Minibinder design against a Catenuloplanes anti-sigma B factor antagonist

Target sequence: MPTTRILTRDGPACLEAVGEFDRDNHHEIAAAVRHAISRGHPHITLDLRGVTYLDASAVRTLMACRYLALAHGGGLRVLHANGVVAFVLDATGAGAALSWNG

Starting binder sequence: MTKEEIDKMADEITGNLILLAQLTKKPAENFQEIVETGDLTEENLNKVVEGVEQIILLAKRTAKSIKEYKKAVHA

In silico complex, binder last:
Amino acid sequence: MPTTRILTRDGPACLEAVGEFDRDNHHEIAAAVRHAISRGHPHITLDLRGVTYLDASAVRTLMACRYLALAHGGGLRVLHANGVVAFVLDATGAGAALSWNG
Amino acid sequence: MTKEEIDKMADEITGNLILLAQLTKKPAENFQEIVETGDLTEENLNKVVEGVEQIILLAKRTAKSIKEYKKAVHA
Repeated sequence: MPTTRILTRDGPACLEAVGEFDRDNHHEIAAAVRHAISRGHPHITLDLRGVTYLDASAVRTLMACRYLALAHGGGLRVLHANGVVAFVLDATGAGAALSWNG
Repeated sequence: MTKEEIDKMADEITGNLILLAQLTKKPAENFQEIVETGDLTEENLNKVVEGVEQIILLAKRTAKSIKEYKKAVHA
């Protein structure tokens, strides 16, 4: 079974999400984002290249993370929203709000 | 399970059923456009397949969640 994980890349607020994100584990994204913010890094880049599944809970968590980062003077930038991720984010309308650049 | 936990399950199920509704039009629209424009590349067709596969996966997991909810409500 693939392991869901969040990795730090190229800096403390440069995160990569890998695997499936749903009701059971969407909190891992929120935890990583809160951790970066608590360390003074509210400008967060989240790379989704390794994400293979998102449900409604995961989309809500991404939006909540964006608002949290904005509340601390930063923001959430999503990278590599292709394939499955782009499909879900486009269908929900969340892609426009997350300000991603392919 | 507590009433709060059961109610949270219902909210999550509802969210995923709404997501399914939002997703179902996308592969149809994408496929129709590909056919109408004649842009029948493997890349374009694979995107449609991937979209349908995501819908199937979400639907299967939502059905599992509904079965869990049913057990919790009738326990």

The target is an anti-sigma B factor antagonist from Catenuloplanes, or possibly one domain of it. One part of the site is a largely hydrophobic helical surface formed by V84, F87, V88, A91 and T92, alongside D90. The other is more polar, with loop residues E20, R23, Y53, L54 and D55 and helical residues A56, S57 and R60. All structures and binding outcomes here come from computation, not measurement.

The 75-residue binder meets the site with two helices and serves as the first template, meaning the best design so far. On helix 1, E12 forms a salt bridge with target R23, while N16 touches target D55 and hydrogen-bonds to the backbone of target A56. Binder L19 lies against those same two residues, and binder L23, K26 and P27 gather around target F87. On helix 2, Q54 and I55 also reach target F87, and binder Q54, L57, L58 and R61 contact target Y53. Binder R61 and E68 form salt bridges with target E20 and R23, respectively.

1. With E12G, the design is predicted to match the template as a binder. The salt bridge from helix 1 to target R23 disappears and glycine only grazes target S57, while binder L19 gains contact with target V88. The charge pair seems dispensable, and the template is unchanged.

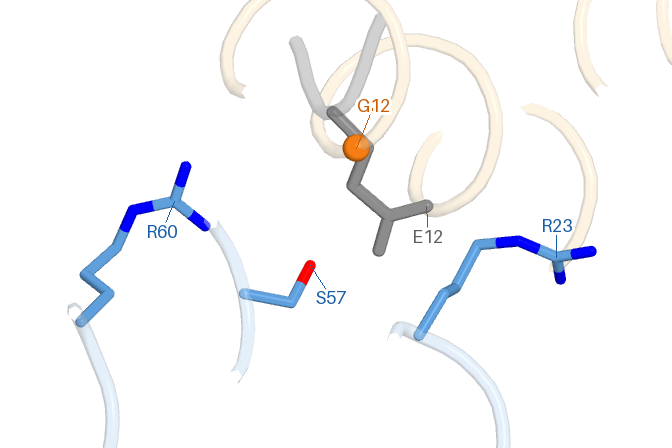
E12G with target R23, S57 and R60, showing the old side chain in gray, the new residue in orange and target residues in blue. Each close-up shows one of several predicted models, with close polar atoms joined by dashes; only those that persist from model to model count as bonds in the text.

2. Carrying I55A, the binder is expected to bind like the template. Isoleucine on helix 2 rests against target F87, whereas the shorter alanine makes no lasting contact. Several other binder residues surround that ring, which may explain the tolerance. I55 stays.

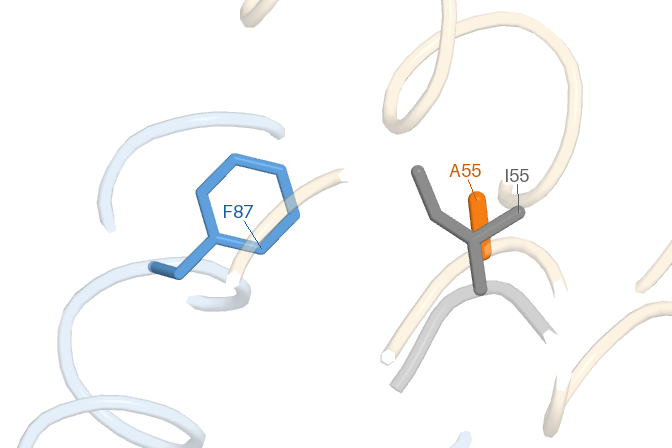
I55A beside target F87.

3. In this model, E50S appears to leave binding no better or worse. The helix 2 glutamate only brushes target G83, so little is given up when serine makes no consistent contact. The substitution is not kept.

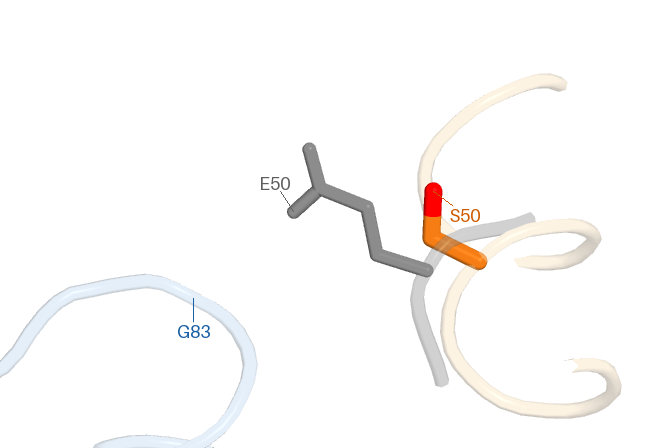
E50S near target G83.

4. If L57I is made, predicted binding stays level with the template. Both side chains pack against target Y53 from helix 2, suggesting that the ring accepts either branching pattern in an aliphatic partner. L57 stays.

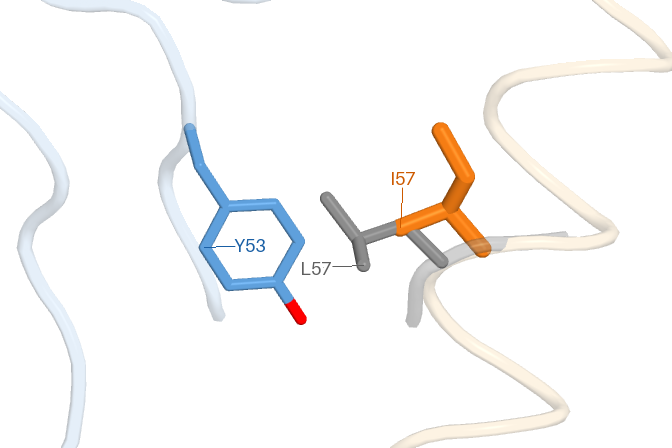
L57I beside target Y53.

5. Carrying G51Q, the binder is predicted to bind far better than the template. Glycine on helix 2 scarcely reaches target F87, while glutamine packs against it, plausibly filling an empty space. Replacing glycine may also steady the helix. Elsewhere, binder L19 gains target V88 and binder Q22 gains target A91, although binder K26 loses target F87. This design becomes the template.

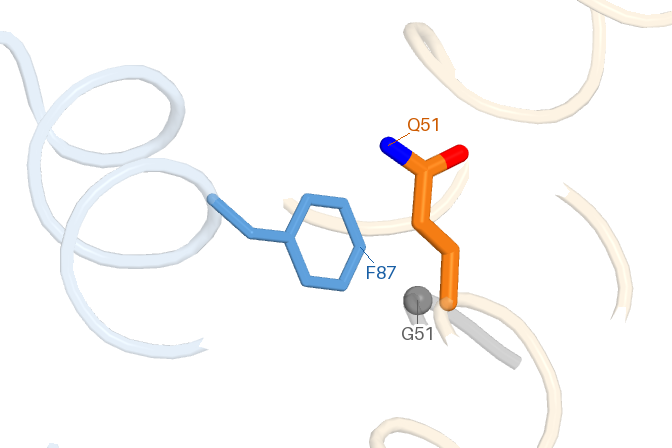
G51Q beside target F87.

6. In the model, E5D makes no appreciable difference to binding. Neither acid at this early helix 1 position holds a contact with the target, and the charge is conserved. E5 stays.

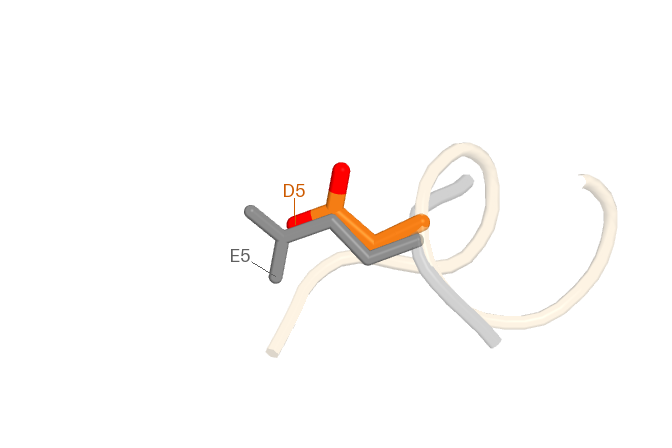
E5D, with no target residue close enough to be drawn.

7. With P27A, the design is predicted to outperform the template. Both residues contact target F87 from helix 1, but their neighbors adjust. Binder Q22 gains target T92 and binder K26 gains target F87 and A91, while binder L19 loses target V88 and binder L23 loses target A91. Proline cannot donate a backbone hydrogen bond, so removing it may let the helix settle more favorably. The template now carries P27A+G51Q.

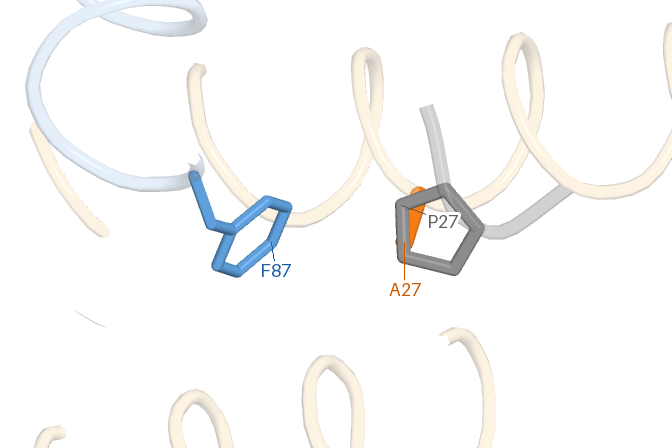
P27A beside target F87.

8. Carrying M9L, the binder has about the same computed binding as the template. Leucine on helix 1 lies against target R23, which methionine only skims. The closer contact with this flexible, charged side chain brings no evident benefit, and M9 stays.

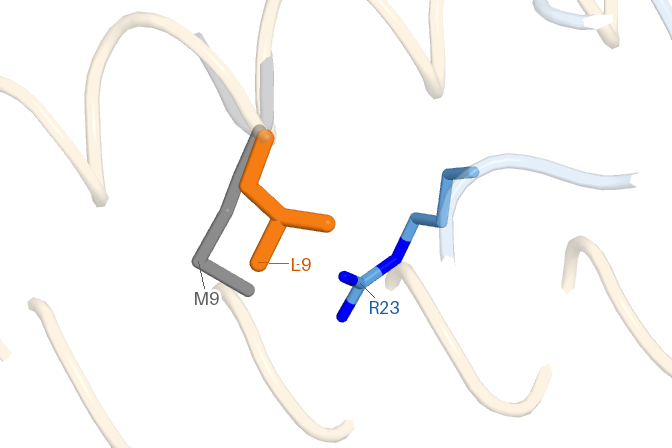
M9L beside target R23.

9. As modelled, A27L leaves binding essentially unchanged. Despite its size, leucine touches target F87 more lightly than alanine does, while binder L23 recovers target A91. This fits the idea that the earlier gain comes from removing proline more than from having a small side chain. A27 stays.

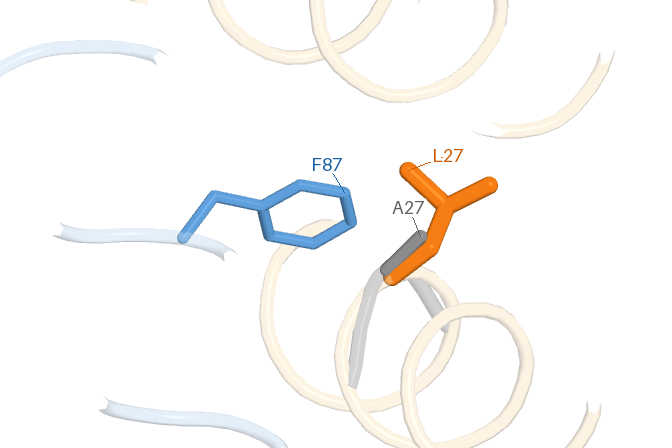
A27L beside target F87.

10. If Q54F is made, the design is expected to bind better than the template. In the template, this helix 2 glutamine contacts target V84 and F87. Phenylalanine keeps both and adds target Y53 and V88, and binder L23 regains target A91. A large nonpolar ring probably suits this pocket of aromatic and valine side chains better than an amide. The template becomes P27A+G51Q+Q54F.

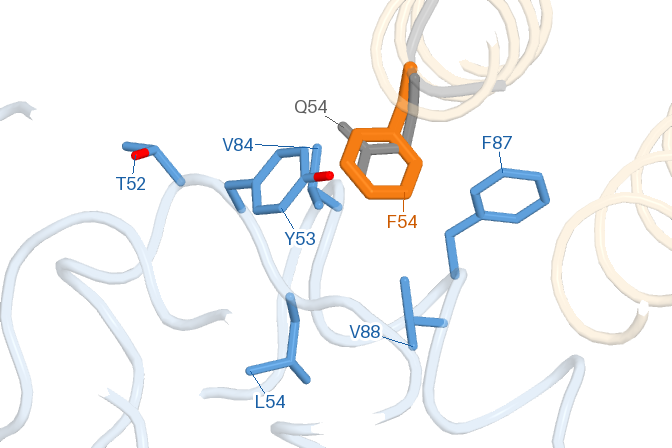
Q54F among target Y53, V84, F87 and V88.

11. Carrying L19K, the binder is predicted to bind far worse than the template. Leucine on helix 1 packs against target D55 and A56. Lysine keeps target A56 and reaches target T92, but loses target D55 and forms no salt bridge with it. Binder Q22 also loses target A91. A likely cost is placing a charge in a partly buried, largely nonpolar spot. L19 stays.

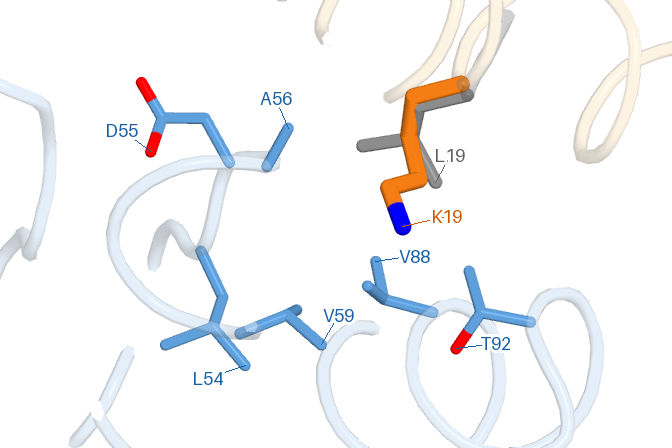
L19K among target D55, A56, V88 and T92.

12. In this model, A27L on the template containing F54 appears to leave binding no better or worse. Here leucine packs against target F87 as alanine does, so the extra bulk again seems to add nothing. A27 stays.

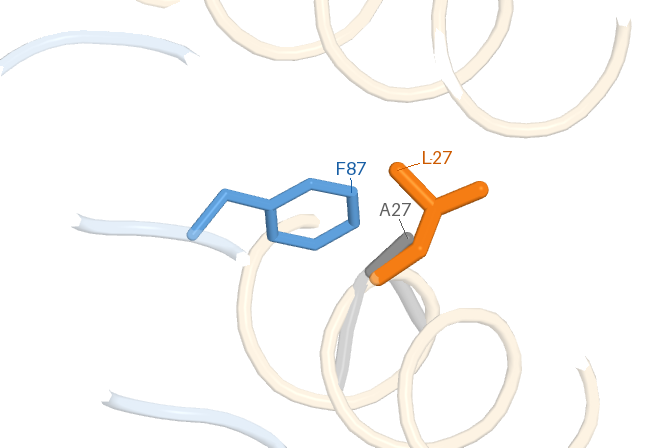
A27L with target F87.

13. With E12Q, predicted binding matches the template. Glutamine still lies against target R23 but cannot form the salt bridge. Together with E12G, this suggests that the negative charge contributes little. The template keeps E12.

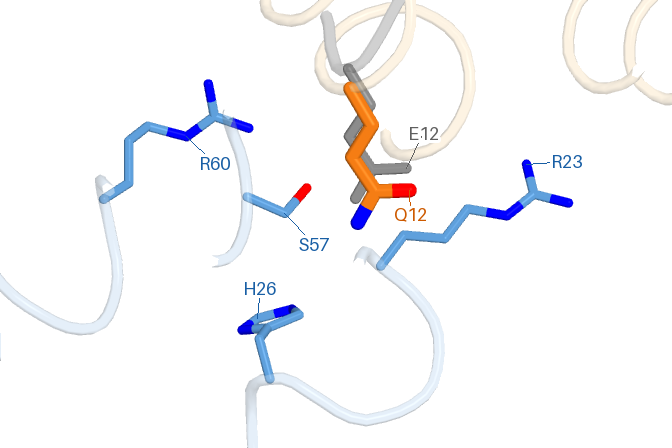
E12Q with target R23, H26, S57 and R60.

14. Carrying Q51L, the binder is expected to bind far worse than the template. Leucine still contacts target F87, and binder L19 gains target V88. However, binder L23 and K26 both lose target A91, and binder A27 loses target F87. Touching the ring from position 51 is evidently not enough. The branched, nonpolar leucine may disturb the seating of helix 1 in a way that glutamine does not. Q51 stays.

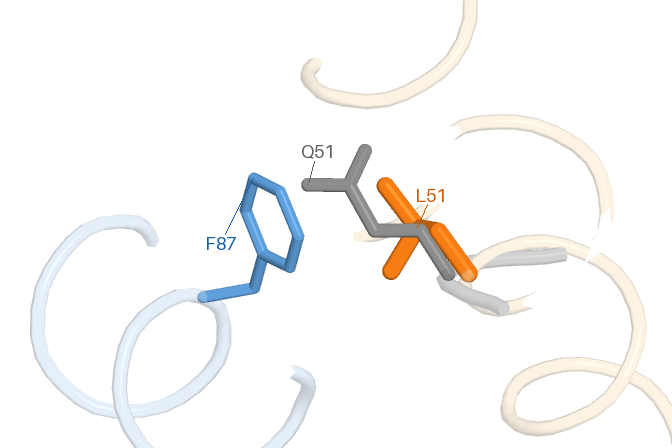
Q51L beside target F87.

15. As modelled, L23V has little effect on binding. The shorter side chain on helix 1 keeps target F87 and A91 but no longer reaches target V88. Binder K26 gains a salt bridge with target D90, which may offset the loss. L23 stays.

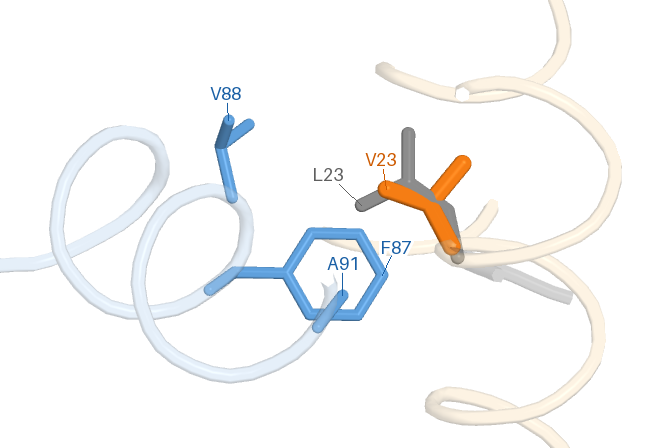
L23V with target F87, V88 and A91.

16. If K26Y is made, the design is predicted to be on a par with the template. Tyrosine preserves the helix 1 contacts with target F87 and A91 and adds target D90, while binder Q22 loses target A91. Either a ring or the hydrocarbon stretch of lysine seems able to cover this surface. K26 stays.

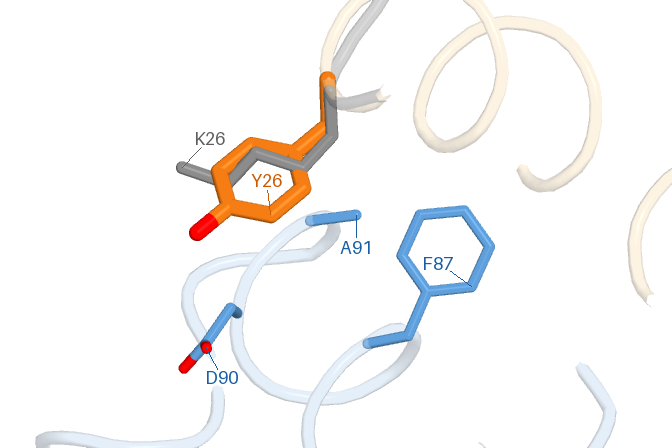
K26Y with target F87, D90 and A91.

17. Carrying L58F, the binder is computed to bind like the template. In this template the helix 2 leucine only grazes target Y53 and D55, whereas phenylalanine packs against both. The contacts do not explain why this brings no gain. L58 stays.

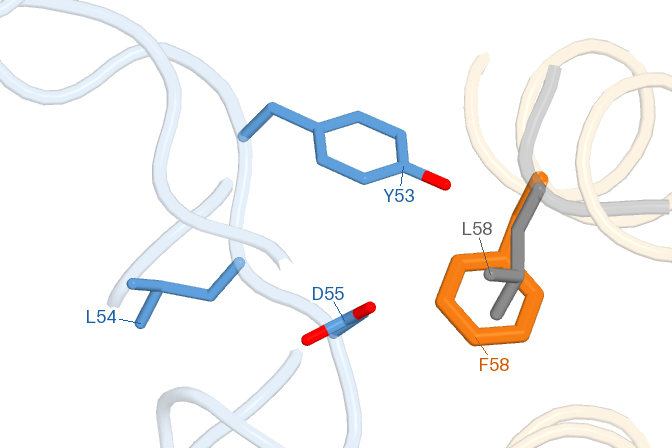
L58F with target Y53, L54 and D55.

The best design is P27A+G51Q+Q54F. It is predicted to bind far better than the starting binder, and its interface is modelled with confidence.

Final sequence: MTKEEIDKMADEITGNLILLAQLTKKAAENFQEIVETGDLTEENLNKVVEQVEFIILLAKRTAKSIKEYKKAVHA

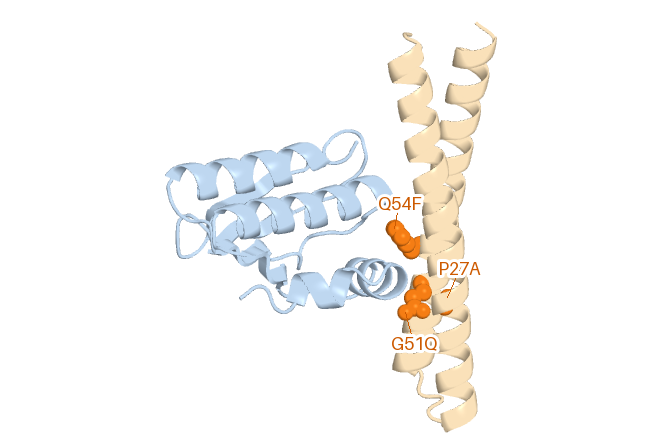
The final complex, with the target in pale blue, the binder in pale orange and the side chains that differ from the start as orange spheres.

The predictions favor a binder whose two helices enclose target F87 and cover the nonpolar surface around it. On helix 2, they favor glutamine at 51 over glycine or leucine, and phenylalanine at 54 to span target Y53, V84, F87 and V88. On helix 1, they favor leucine at 19 against target D55 and A56, and alanine or leucine in place of proline at 27. The hydrogen bond from binder N16 to target A56 and the salt bridge from binder R61 to target E20 persist, but no substitution tests their importance.

Binder positions 12, 23, 26, 55 and 57 each tolerate the substitutions tried, and closer packing at 9 or 58 adds no predicted affinity. The choices that the predictions disfavor are lysine at 19, proline at 27, glycine or leucine at 51, and polar glutamine in place of the ring at 54.